# Reviewing a minibinder against a DUF4913 domain-containing protein

The binder covers a largely acidic surface of its target, a DUF4913 domain-containing protein. Glutamates line a helical stretch, and the surrounding loops present aspartates and aromatic rings.

Target sequence: MIVEFGSADDPATETHQGAEKERPLCFPNAGAWVEGWLLPHYRRNPATRRWDPQWWRYEEVGTVLEALWESWEQVRWGDAMASTAWFRDYLWPIMDRLTDPDGPFWDYDPPRSTDVPPQWAVTPAPRGWF

The starting design is an 82-residue minibinder that meets this surface with its first and third helices.

Starting sequence: SDRPTKAEHDAMFDIKLAVWDKYQDRAKAAVRRGDDARKDQLTAELQAELKRRLAPYGSKALLVIERMRRQVRKQLAKVAAQ

All structures and outcomes here are computed, with no affinity measured. Each mutant carries one or more swaps and is compared with the baseline, the best design up to that point.

## 1. K16M

The computed result of K16M is much weaker binding. In binder helix 1, Lys16 forms a salt bridge with target Glu59 and rests against target Trp129. Methionine keeps a long side chain but drops the charge, and the mutant cannot be placed reliably on the target. The missing bridge is a likely cause.

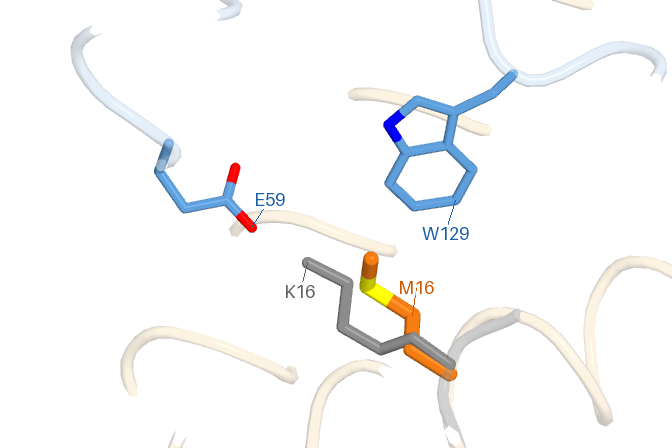
K16M overlaid on the earlier pose near target Glu59 and Trp129, with the old side chain gray, the new one orange and target residues blue. Dashes in these pictures mark polar contacts in a single prediction; some don't hold up in repeat predictions, and the text doesn't count them.

## 2. F13Y

The interface after F13Y is predicted to be more stable. In binder helix 1, Phe13 lies against target Trp56, Arg57 and Trp129. Tyrosine keeps these neighbors and also reaches target Pro126, perhaps filling the site better. Elsewhere, binder Arg3 gains bonds to target Asp102 and Gly103, while binder Asp21 and Gln24 lose bonds to target Arg127. This mutant becomes the baseline.

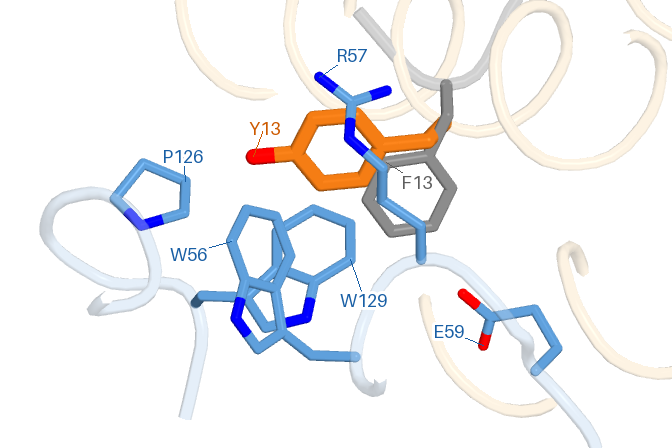
F13Y among target Trp56, Arg57, Pro126 and Trp129.

## 3. K16N

Modeling suggests that with K16N the binder loses much of its affinity, and no dependable pose emerges. Asparagine is polar, but short and neutral. Together with the methionine result, this implies that target Glu59 needs a positive partner with sufficient reach.

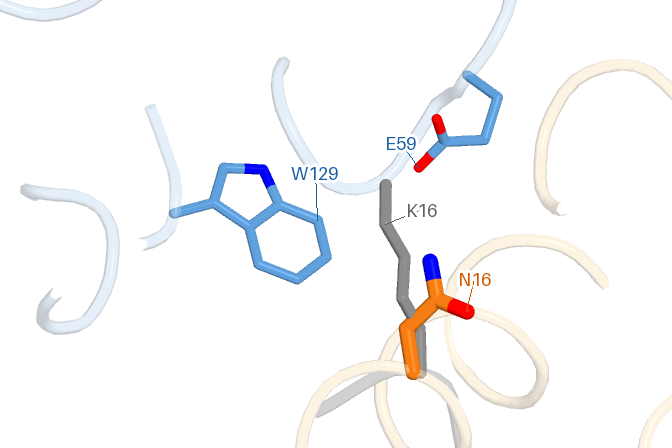
K16N overlaid on the earlier pose beside target Glu59 and Trp129.

## 4. K28M+R67P

With K28M+R67P, predicted binding is greatly diminished, and the binder's placement becomes uncertain. Binder Lys28, in helix 1, sits near the like charge of target Arg127. Binder Arg67, in helix 3, bridges target Glu59 and Glu66. Proline cannot form those bridges and tends to break helices, so it is the likelier cause, although neither swap is tested alone.

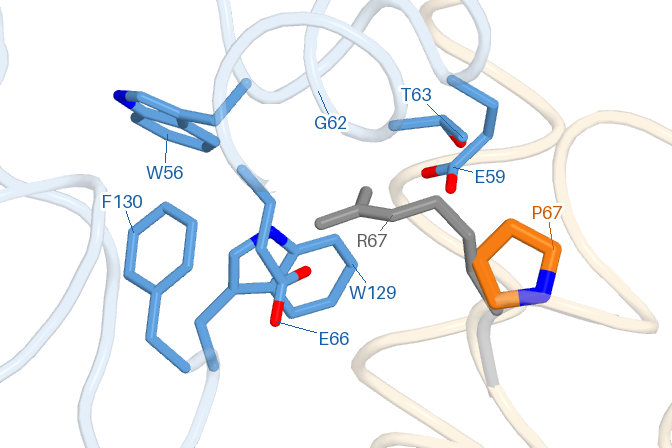
R67P overlaid on the earlier pose near target Glu59, Gly62, Thr63 and Glu66.

## 5. D14E

For D14E, the calculation gives far weaker binding and no convincing complex. Asp14 in binder helix 1 pairs with target Arg57. Glutamate has the same charge and one more methylene, so this salt bridge may depend on precise geometry, though the contacts do not explain so large a loss.

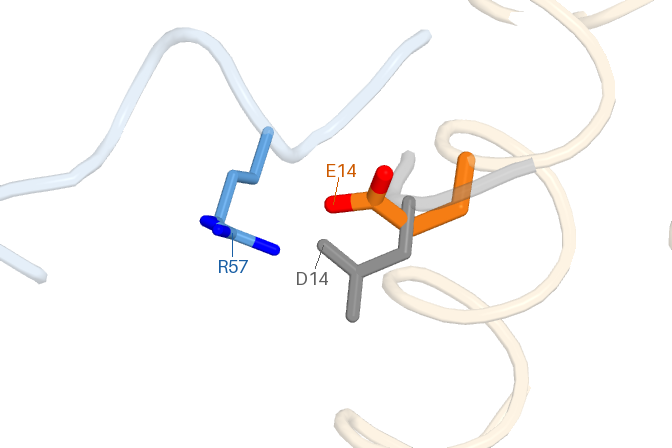
D14E beside target Arg57.

## 6. D14S+R67M

After D14S+R67M, the interface is expected to be far less stable, with no trustworthy pose. The swaps remove the binder charges that pair with target Arg57 on one side and target Glu59 and Glu66 on the other. Either loss, or both, could be responsible.

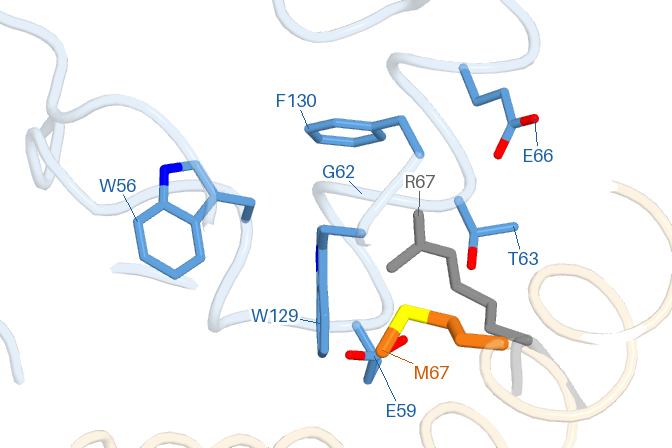
R67M overlaid on the earlier pose near target Glu59, Thr63 and Glu66.

## 7. D10Y

Modeling indicates that D10Y brings a large gain in affinity. Asp10 in binder helix 1 forms a salt bridge with target Arg57. Tyrosine instead hydrogen-bonds to target Asp52 and Gln54 and nestles against target Gln54, Arg57 and Tyr58. Binder Asp14 already pairs with that arginine, so a ring with a polar tip probably offers more than a second acid. The swap joins the baseline.

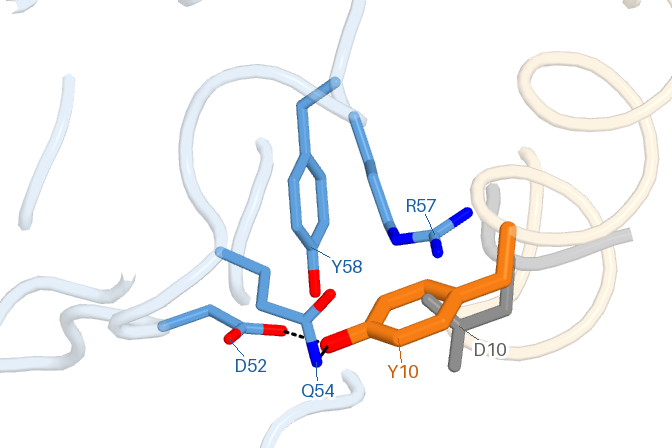
D10Y among target Asp52, Gln54, Arg57 and Tyr58.

## 8. H9N+L17M

Next is H9N+L17M, which enhances predicted binding. Both swaps lie in binder helix 1. Asn9 touches target Tyr58 as histidine does, while Met17 keeps leucine's contact with target Trp129 but loses target Pro126. Binder Thr5 gains contact with target Asp107. These shifts neither explain the gain clearly nor single out one swap. Both are carried forward.

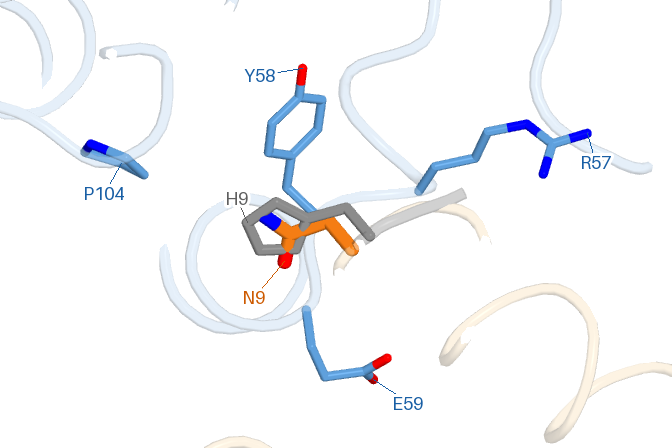
H9N near target Arg57, Tyr58, Glu59 and Pro104.

## 9. T5S+Y10D

Binding is computed to be weaker for T5S+Y10D. In the binder's opening loop, Ser5 keeps threonine's contacts with target Trp106 and Asp107. Binder Asp10 regains its bridge to target Arg57 but gives up tyrosine's hydrogen bonds and most of its packing. Since this reverses mutant 7, position 10 probably accounts for the decline.

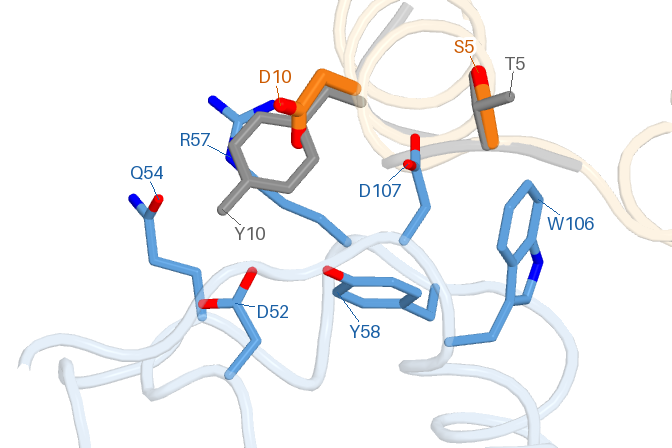
T5S+Y10D with target Asp52, Gln54, Arg57, Tyr58, Trp106 and Asp107.

## 10. R67K

The modeled interface after R67K is less stable. Binder Lys67 still bridges target Glu59 and Glu66 and adds a hydrogen bond to target Thr63. However, it loses arginine's packing against target Gly62 and Thr63 and the hydrogen bond to that glycine's backbone. Arginine's broad guanidinium group seems to supply more than charge.

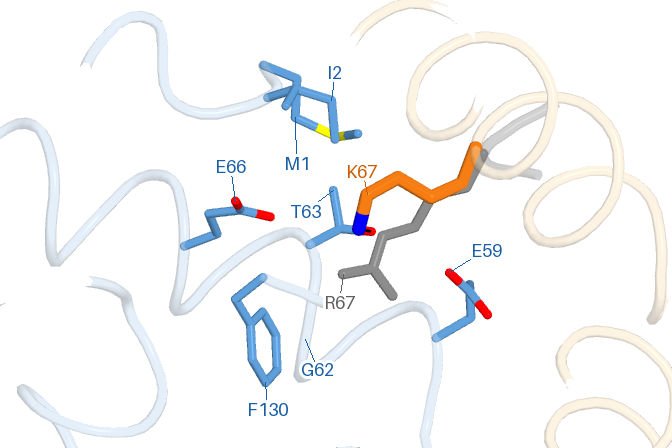
R67K near target Glu59, Gly62, Thr63 and Glu66.

## 11. R3Y+D14T

With R3Y+D14T, modeling suggests a steep loss of affinity and finds no reliable arrangement. Arg3 in the binder's opening loop pairs with target Asp102, and binder Asp14 with target Arg57. Neither replacement is charged. The sensitivity seen in mutant 5 points toward position 14, without clearing the tyrosine.

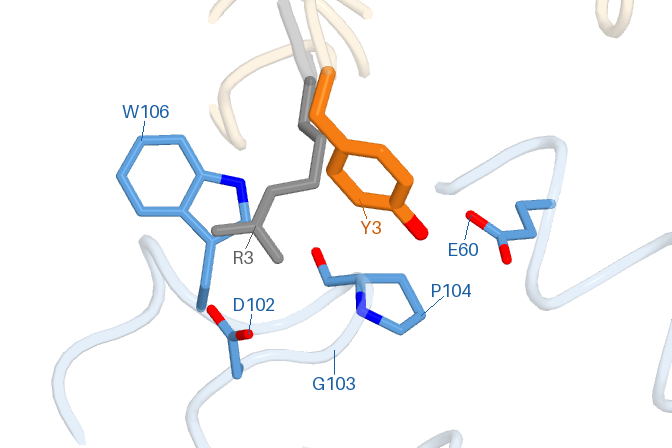
R3Y overlaid on the earlier pose near target Asp102, Gly103 and Trp106.

## 12. R3S

R3S leaves predicted binding essentially unaffected. Binder Ser3 loses arginine's contacts with target Asp102 but stays against target Trp106 and hydrogen-bonds to it. The salt bridge thus appears replaceable. The baseline keeps Arg3.

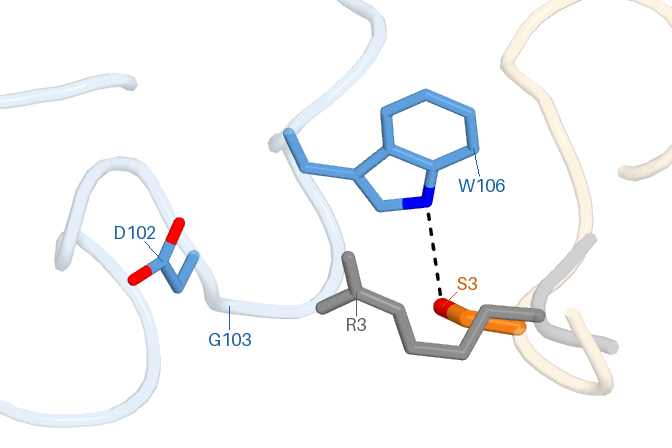
R3S near target Asp102, Gly103 and Trp106.

## 13. R67Y

For R67Y, weaker binding is computed. Binder Tyr67 touches only target Thr63, and the bridges to target Glu59 and Glu66 disappear. A neutral ring is apparently a poor substitute for arginine between these acids.

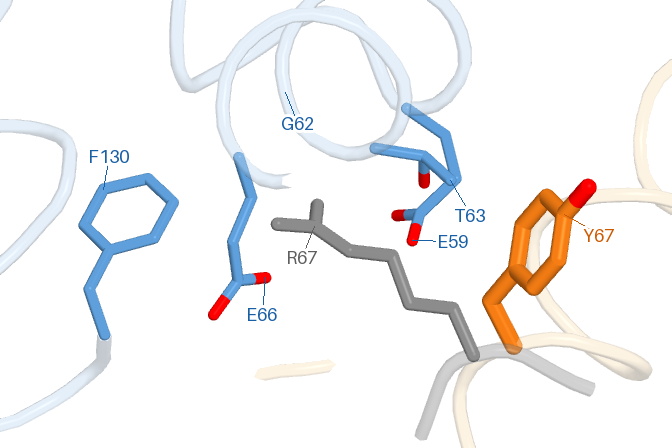
R67Y near target Glu59, Thr63 and Glu66.

## 14. K78R

After K78R, the interface is predicted to be about as stable as before. Lys78, late in binder helix 3, only grazes target Gly128 and Phe130. Arginine hydrogen-bonds to the backbone of both, but such peripheral bonds may do little more than replace bonds to water. The swap is not kept.

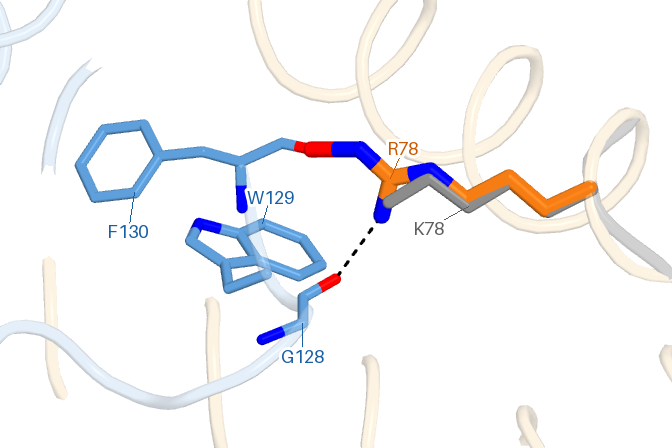
K78R near target Gly128, Trp129 and Phe130, with the old binder overlaid on the new pose.

## 15. N9H+M17Q

Modeling suggests that N9H+M17Q costs a great deal of affinity. Binder His9 still meets target Tyr58, but binder Gln17 scarcely reaches target Trp129. Histidine is tolerated in earlier baselines, so the size of the loss suggests that polar glutamine is a poor replacement for hydrophobic packing on the tryptophan.

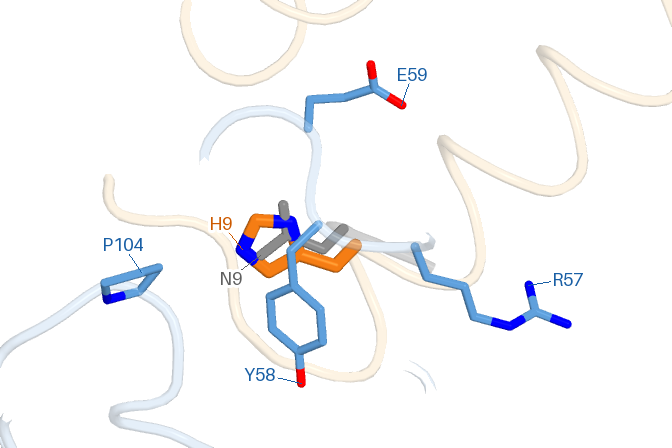
N9H near target Arg57, Tyr58, Glu59 and Pro104.

## 16. L63F+Q75N

L63F+Q75N diminishes predicted binding. In binder helix 3, Phe63 adds target Thr63 to leucine's contacts with target Glu59 and Glu60. The shorter binder Asn75 still holds target Trp129 but loses the hydrogen bond to the backbone of target Gly128. Binder Arg67 also loses its bond to target Gly62. Crowding by the ring or the amide's reduced reach could be responsible.

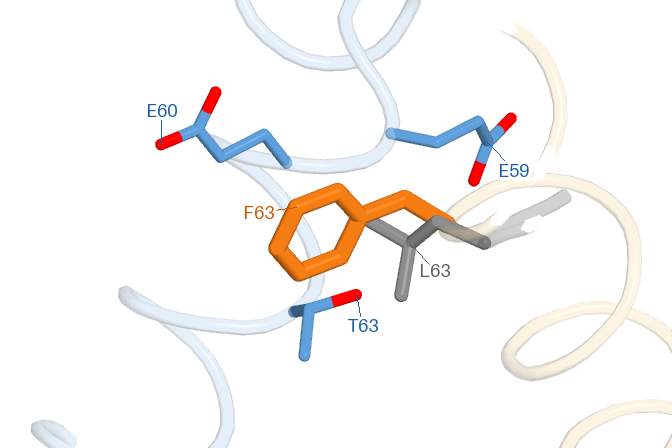
L63F near target Glu59, Glu60 and Thr63.

## 17. R70L

Computed binding with R70L is about unchanged. Arg70 in binder helix 3 only brushes target Thr63, and leucine makes no persistent contact, so the position probably contributes little. The baseline stands.

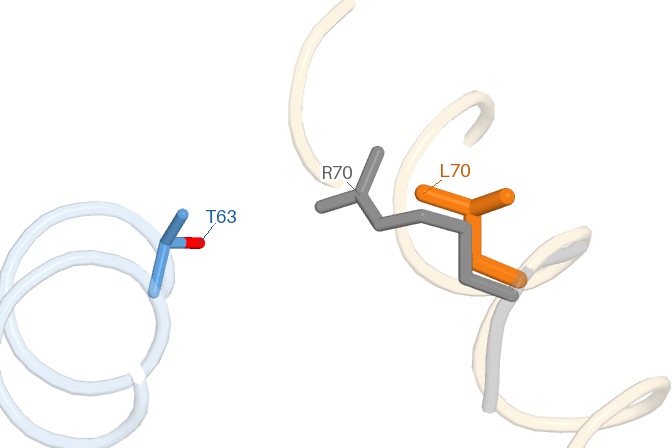
R70L near target Thr63.

## The resulting design and what the target favors

The best design is mutant 8, which carries H9N+D10Y+F13Y+L17M. Its interface is modeled with confidence, and it is predicted to bind far better than the starting design.

Final sequence: SDRPTKAENYAMYDIKMAVWDKYQDRAKAAVRRGDDARKDQLTAELQAELKRRLAPYGSKALLVIERMRRQVRKQLAKVAAQ

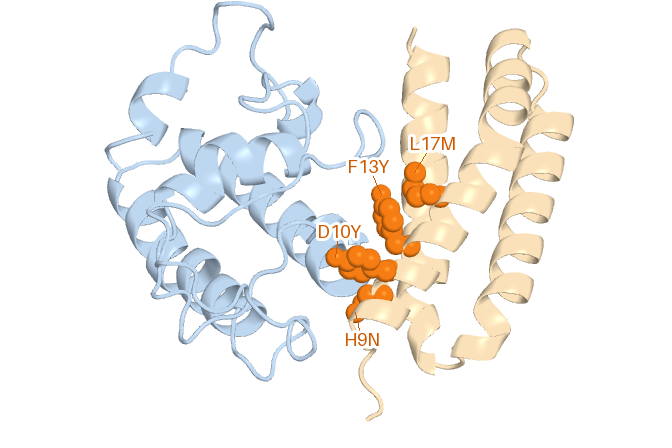
The final complex, with the target pale blue, the binder pale orange and side chains that differ from the start as orange spheres.

The predictions favor a binder that combines well-placed charges with aromatic packing. The charges are a short acid at binder position 14 for target Arg57, lysine at 16 for target Glu59, and arginine at 67 spanning target Glu59 and Glu66. Tyrosine is preferred at binder position 10, where it bonds to target Asp52 and Gln54, and at 13, against target Trp56 and Arg57. Binder position 17 appears to need a hydrophobic side chain facing target Trp129, with methionine favored in combination with binder Asn9.

Binder positions 3, 70 and 78 each accept the single swap tried, without predicted gain. The models argue against neutralizing binder Lys16, lengthening Asp14, replacing Arg67 even with lysine, or combining Phe63 with Asn75, and probably against a polar residue at 17.